A tryptophan on one of the target's helices offered the binder a broad aromatic surface, with a tyrosine beside it and glutamates nearby. The target was a rubrerythrin diiron-binding domain-containing protein, possibly one domain of it, and the binder was a 74-residue minibinder. All structures and binding effects were predictions drawn from computer-built interfaces, not measurements.

Target sequence: MGFDQYHEPPEELSQETRTFARMITSLIEEAEAISWYEQRMSVEKDKSAKAIMANAQKEEFKHFGMNLEFLLRKKTNWRIELQGILFTKGDIVKRGEAAEKKLD

Starting binder: GESLEEQVERILEEYRPRFAPDPAAYARLVRFHRRLLRSALSQGPLSEEEQAAILRMVRETSETHARLVARRAQ

Predicted starting complex, target first:
């Protein structure tokens, strides 16, 4: 058992839609791993184990970024919203509201 | 002898019955440790000390989550 990445019969989905779903699943797994590494490192005392986990987490940061960029190239509105939010200064909520309004 | 991968899988299998009330929690535990192991081994051979640390961590994490599953089932 486990999470099914397809919520329709796969043969009814285009290759493009199946790829999109796989990339979303990858982001979910990468985010889960990032969280588990963060928590485990916070209680781990062994320096070697912490270094191994820190390196693994850094790889997840990279993979998350690459997969997210792939998705944003497919969803232009999503890309535009994130451009108004990510790497900006000021109140995060206000940036989110402004980015959403820009698409109107 | 037994590879690190085989030792990790053996530990995870030992814990499977304790996750019977929450199979999804078991799936997450297995996925995490397989992911960690794949990353660690991609950097080249691990020292015996590194391998021991990983096995200790796998057991500690598995025990912690098994206890959480048991508590929620009561």
């Amino acid at each position: 058992m486990g999470f099914d990445q397809y919520h329709e019969p796969p043969e009814e989905l285009s290759q493009e839609t199946r790829t999109f779903a796989r990339m979303i699943t990858s982001l979910i797994e990468e985010a889960e791993a990032i969280s588990w590494y963060e928590q485990r490192m916070s209680v781990e005392k062994d320096k070697s184990a912490k270094a191994i986990m820190a390196n693994a987490q850094k790889e997840e940061f990279k993979h998350f970024g690459m997969n997210l960029e792939f998705l944003l190239r497919k969803k232009t509105n999503w890309r535009i919203e994130l451009q108004g939010i990510l790497f900006t200064k000021g109140d995060i909520v206000k940036r989110g509201e402004a980015a959403e309004k820009k698409l109107d | 002898g037994e590879s690190l991968e085989e030792q990790v899988e053996r530990i995870l299998e030992e814990y499977r019955p304790r996750f019977a009330p929450d199979p999804a929690a078991y799936a997450r535990l297995v996925r995490f440790h397989r992911r960690l192991l794949r990353s660690a081994l991609s950097q080249g051979p691990l020292s015996e000390e590194e391998q021991a640390a990983i096995l200790r961590m796998v057991r500690e994490t598995s025990e912690t989550h098994a206890r959480l599953v048991a508590r929620r089932a009561q």

The binder approached with its second and third helices. Its Leu29, Phe32 and His65 lay against that tryptophan, Trp36, while its Arg31 and Arg35 paired with target glutamates. Each candidate was made from, and compared with, the best design so far, called the template.

## Positions 18 and 36

With R18Y and L36F, the first candidate ranked better and became the template. In helix 2, Leu36 had touched only the target's Tyr37, whereas Phe36 also reached Ile52, Met53 and Ala56. The binder's Gln43 shifted its hydrogen bond from the target's Glu59 to the Ile52 backbone. Position 18 made no lasting target contact, so better filling of a hydrophobic patch was the likelier explanation, though neither mutation was tested alone.

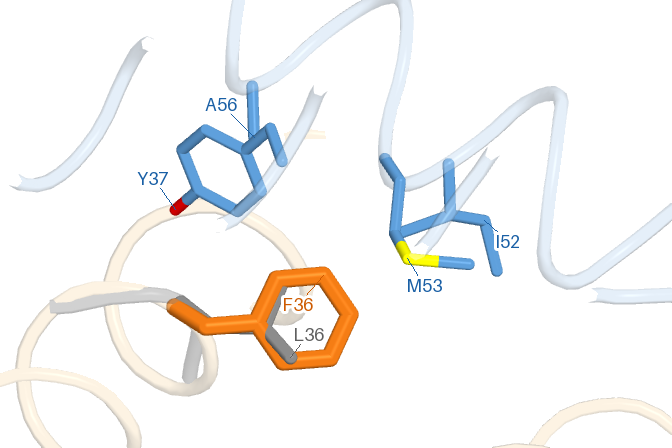
L36F beside target Tyr37, Ile52, Met53 and Ala56, with the old side chain gray, the new one orange and target residues blue. Each close-up shows one of several predicted models, with close polar atoms joined by dashes; the text goes by what most predictions agree on, which may be fewer bonds.

## Positions 29 and 35

L29M with R35V made predicted binding far weaker. Met29 still rested on the target's Trp36, as leucine had. Arg35, however, had formed salt bridges to the target's Glu29 and Glu60, and the short, uncharged valine only grazed Glu60. Lost charge pairing probably hurt.

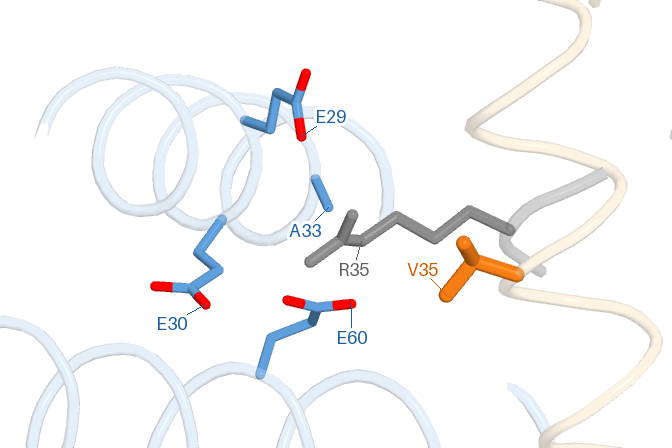
R35V near target Glu29, Glu30 and Glu60.

## Positions 35 and 56

The candidate carrying R35K and R56V ranked worse. Lysine kept the salt bridge to the target's Glu60 but not to Glu29, perhaps because its amine spanned less than arginine's broad guanidinium group. In helix 3, Val56 gave up the bridge to the target's Asp46.

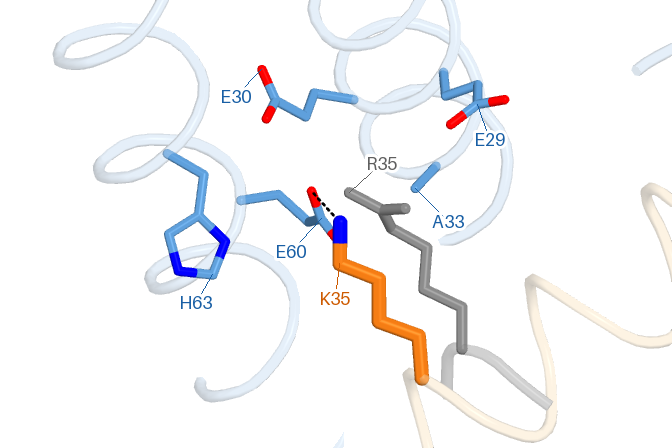
R35K near target Glu29, Glu30 and Glu60.

## Positions 51 and 65

Q51R and H65E gave a far poorer predicted binder, with no reliable placement on the target. Gln51 had made no lasting target contact, while His65 had leaned on Trp36. A carboxylate may have suited that aromatic surface poorly, but the new contacts could not be read.

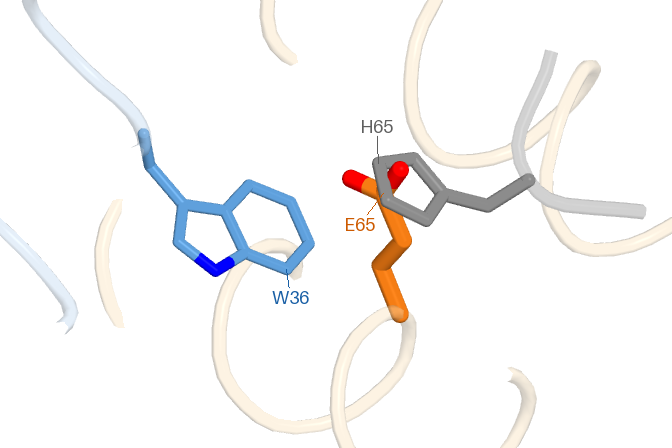
H65E beside target Trp36, with the variant laid onto the earlier design's pose.

## Positions 20 and 41

Predicted binding was stronger with A20E and L41R, and this candidate became the template. Neither loop position 20 nor helix position 41 held a steady contact with the target, before or after, so the contacts left the gain unexplained.

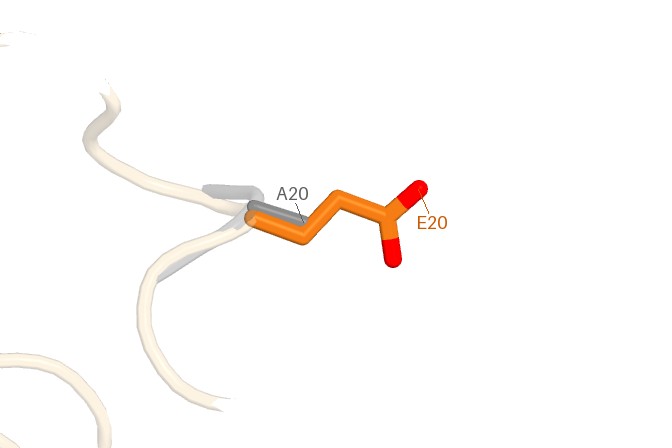
A20E, with no target residue close enough to draw.

## Positions 31 and 35

Combining R31M and R35Q produced a candidate that ranked worse. Met31 lost the salt bridge to the target's Glu32 and merely brushed Glu29. Gln35 offered only a hydrogen bond to the target's Glu60 in place of arginine's salt bridges. Neutral side chains apparently served this acidic patch less well.

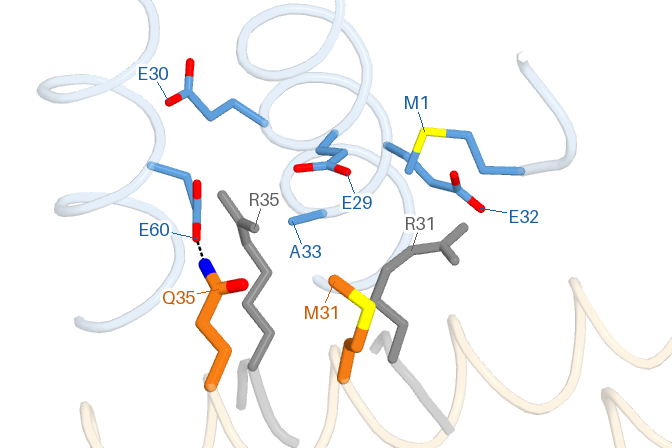
R35Q and R31M near target Glu29, Glu32 and Glu60.

## Positions 40 and 54

The A40H and I54Y candidate was expected to be a far weaker binder, and its position on the target was uncertain. Ala40 and Ile54 had each just skimmed the target's Ile52, so bulky rings may have crowded that spot.

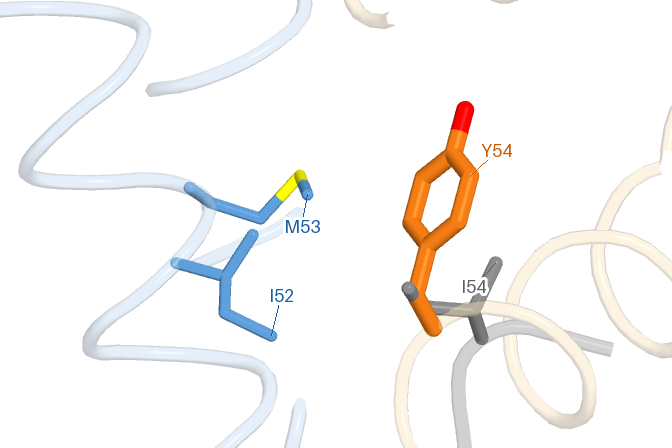
I54Y near target Ile52 and Met53.

## Positions 43 and 65

Q43G together with H65Q ranked worse. Gln43 had nestled against the target's Ile52 and Asn55, hydrogen-bonding to the backbone of the former and to the latter. Glycine kept none of this and could also have loosened the helix. Gln65 retained histidine's contact with Trp36, making position 43 the stronger suspect.

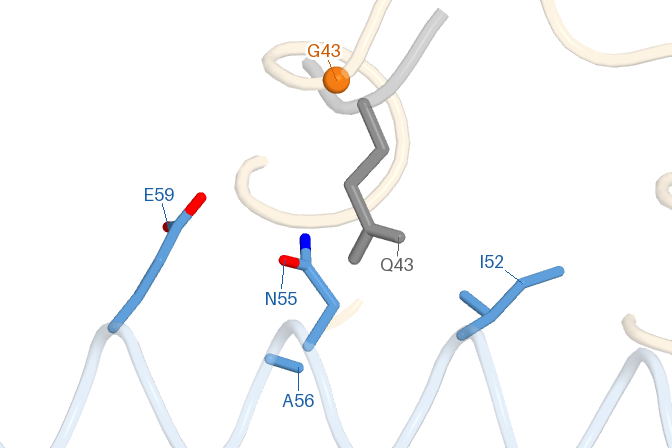
Q43G near target Ile52 and Asn55.

## Positions 35 and 42

After R35A and S42H, predicted binding was far weaker. Ala35 no longer reached the target's Glu29 or Glu60, and His42 lost serine's faint contact with Glu59. The binder's Arg28 gained a salt bridge to the target's Glu32, evidently too little compensation.

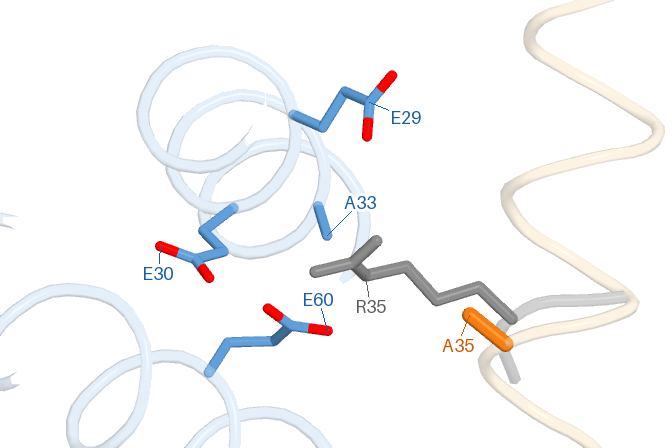
R35A near target Glu29 and Glu60.

## Positions 36 and 54

A candidate with F36G and I54V ranked far worse and had no dependable bound arrangement. Glycine removed the ring that had covered the target's Tyr37, Ile52 and Met53, while valine trimmed a residue only marginally touching Ile52. An emptied hydrophobic patch was the more plausible cause.

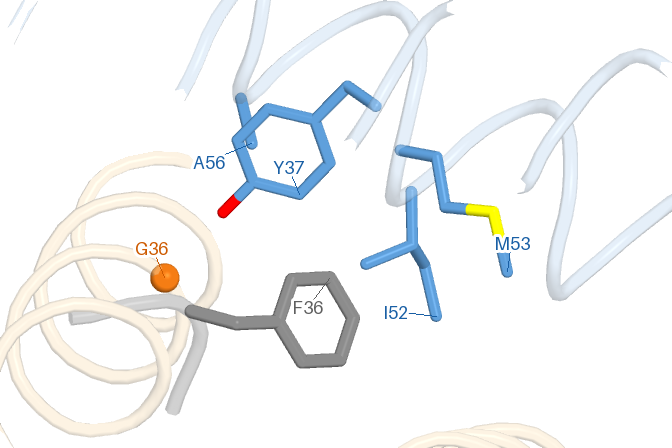
F36G near target Tyr37, Ile52 and Met53.

## Positions 43 and 56

Q43N and R56E yielded a poorer predicted binder. The shorter Asn43 hydrogen-bonded to the target's Asn55 and Glu59 but lost hold of Ile52. Glu56 gave up the salt bridge to the target's Asp46 and put a negative charge in that neighborhood. Either could have mattered.

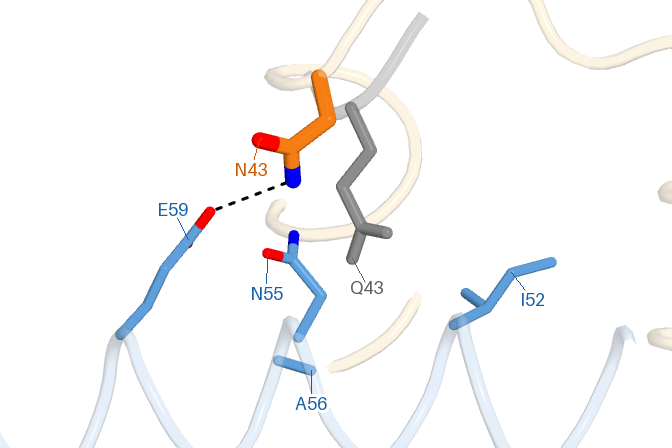
Q43N near target Ile52, Asn55 and Glu59.

## Positions 31 and 43

R31Y paired with Q43H weakened predicted binding. Tyr31 traded the salt bridge with the target's Glu32 for a hydrogen bond to Glu29. His43 lay against the target's Asn55 without glutamine's hydrogen bonds, suggesting that a rigid ring could not stand in for the flexible amide.

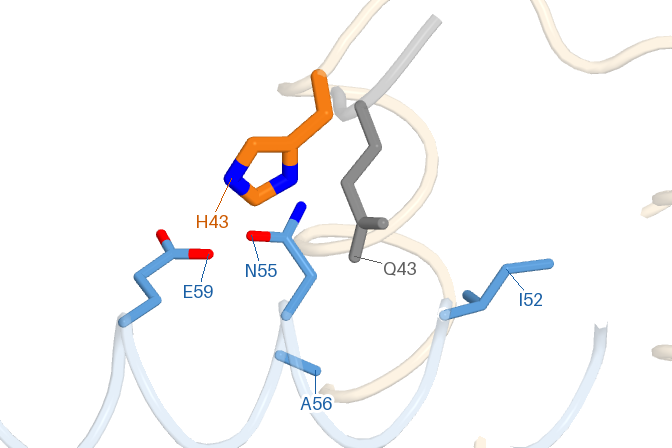
Q43H near target Ile52 and Asn55.

## Positions 33 and 65

With H33L and H65Q, the candidate was expected to be a stronger binder and became the template. Position 33 had no steady target contact in either form, and Gln65 met Trp36 as histidine had. Leucine might have steadied helix 2, but the contacts did not explain the gain. The result did suggest that Q43G had driven the earlier loss involving H65Q.

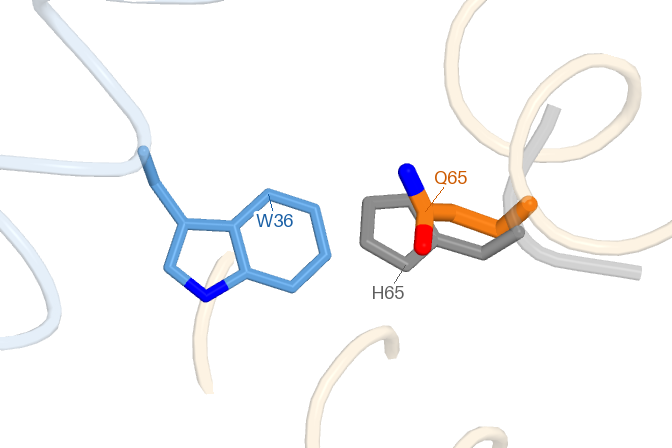
H65Q beside target Trp36.

## Positions 43 and 57

Q43G, this time with M57F, ranked far worse. Gly43 again lost the target's Ile52 and Asn55. Phe57 touched the target's Arg40 and Met53 as methionine had, but the binder's Phe36 lost contact with Met53. The stiff ring may have disturbed that fit, adding to the cost of glycine.

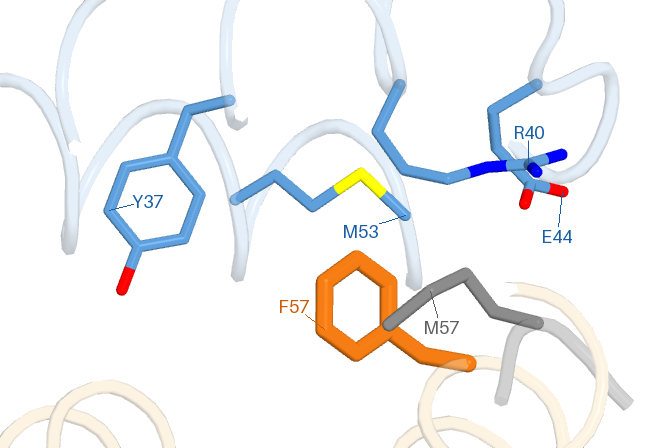
M57F near target Arg40 and Met53.

## Positions 32 and 50

Predicted binding was weaker for F32Y with E50M. Tyr32 stayed against the target's Trp36 and Tyr37, and Met50 stayed against Ile52. These preserved contacts gave no clear reason, although burying tyrosine's hydroxyl could have carried a cost.

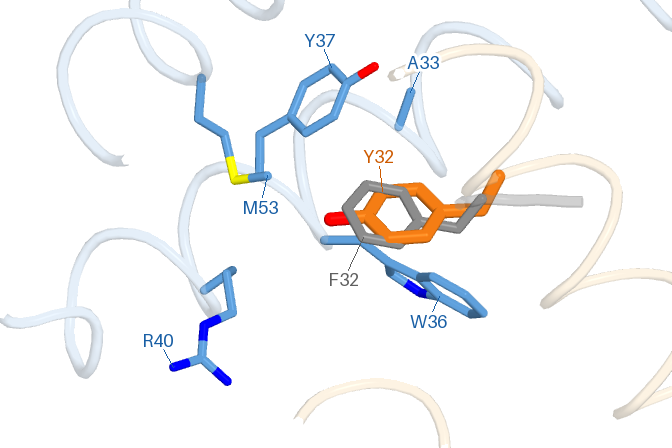
F32Y beside target Trp36 and Tyr37.

## Positions 43 and 60

The Q43R and E60A candidate was a poorer predicted binder. Arg43 gained a salt bridge to the target's Glu59 but lost glutamine's hydrogen bonds. Replacing the binder's Glu60 removed a like charge near the target's Glu44, yet also broke the bridge to Arg40. The losses seemed to outweigh the gains.

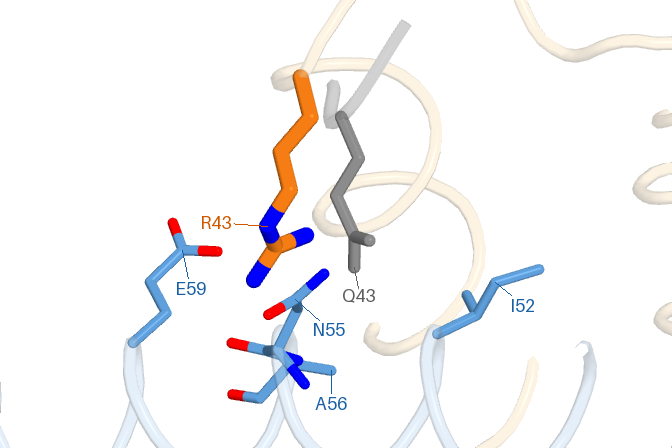
Q43R near target Ile52, Asn55 and Glu59.

## Positions 50 and 56

E50D and R56A left predicted binding about the same, and the template was kept. Asp50 stayed on the target's Ile52 and added a hydrogen bond to Ser48, while Ala56 lost the bridge to Asp46. Either that bridge mattered little or the new bond offset it.

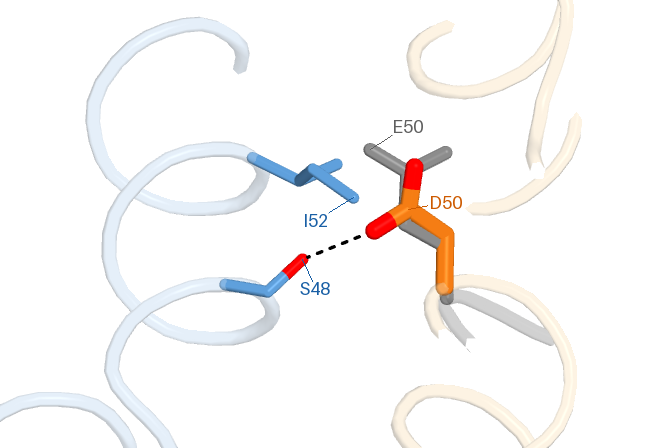
E50D near target Ser48 and Ile52.

## What the predictions favored

The best design carried R18Y, A20E, H33L, L36F, L41R and H65Q. It ranked far better than the start, and its interface was modelled with confidence.

Final binder: GESLEEQVERILEEYRPYFEPDPAAYARLVRFLRRFLRSARSQGPLSEEEQAAILRMVRETSETQARLVARRAQ

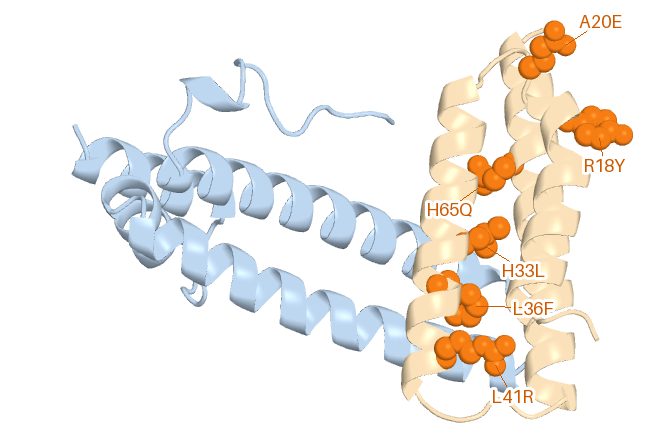
The final complex, with the target pale blue, the binder pale orange and side chains that differ from the start as orange spheres.

Because mutations came in pairs, preferences at single positions remained inferences. The predictions favored a hydrophobic center, with the binder's Phe36 covering the target's Tyr37, Ile52 and Met53, and a flexible Met57 alongside. The target's Trp36 was best served by uncharged neighbors: Leu29, Phe32, Thr61 and Gln65.

Around that center, they favored arginine at binder position 35, spanning the target's Glu29 and Glu60, and glutamine at 43, reaching Asn55 and the Ile52 backbone. Every candidate that replaced either ranked worse. The binder's Arg31 and Glu60 supplied opposite charges for the target's Glu32 and Arg40, while Arg56 appeared more negotiable.

The predictions argued against short, neutral side chains at 35, glycine at 36 or 43, added bulk at 40 and 54 together, a ring at 57 and, tentatively, an acid at 65.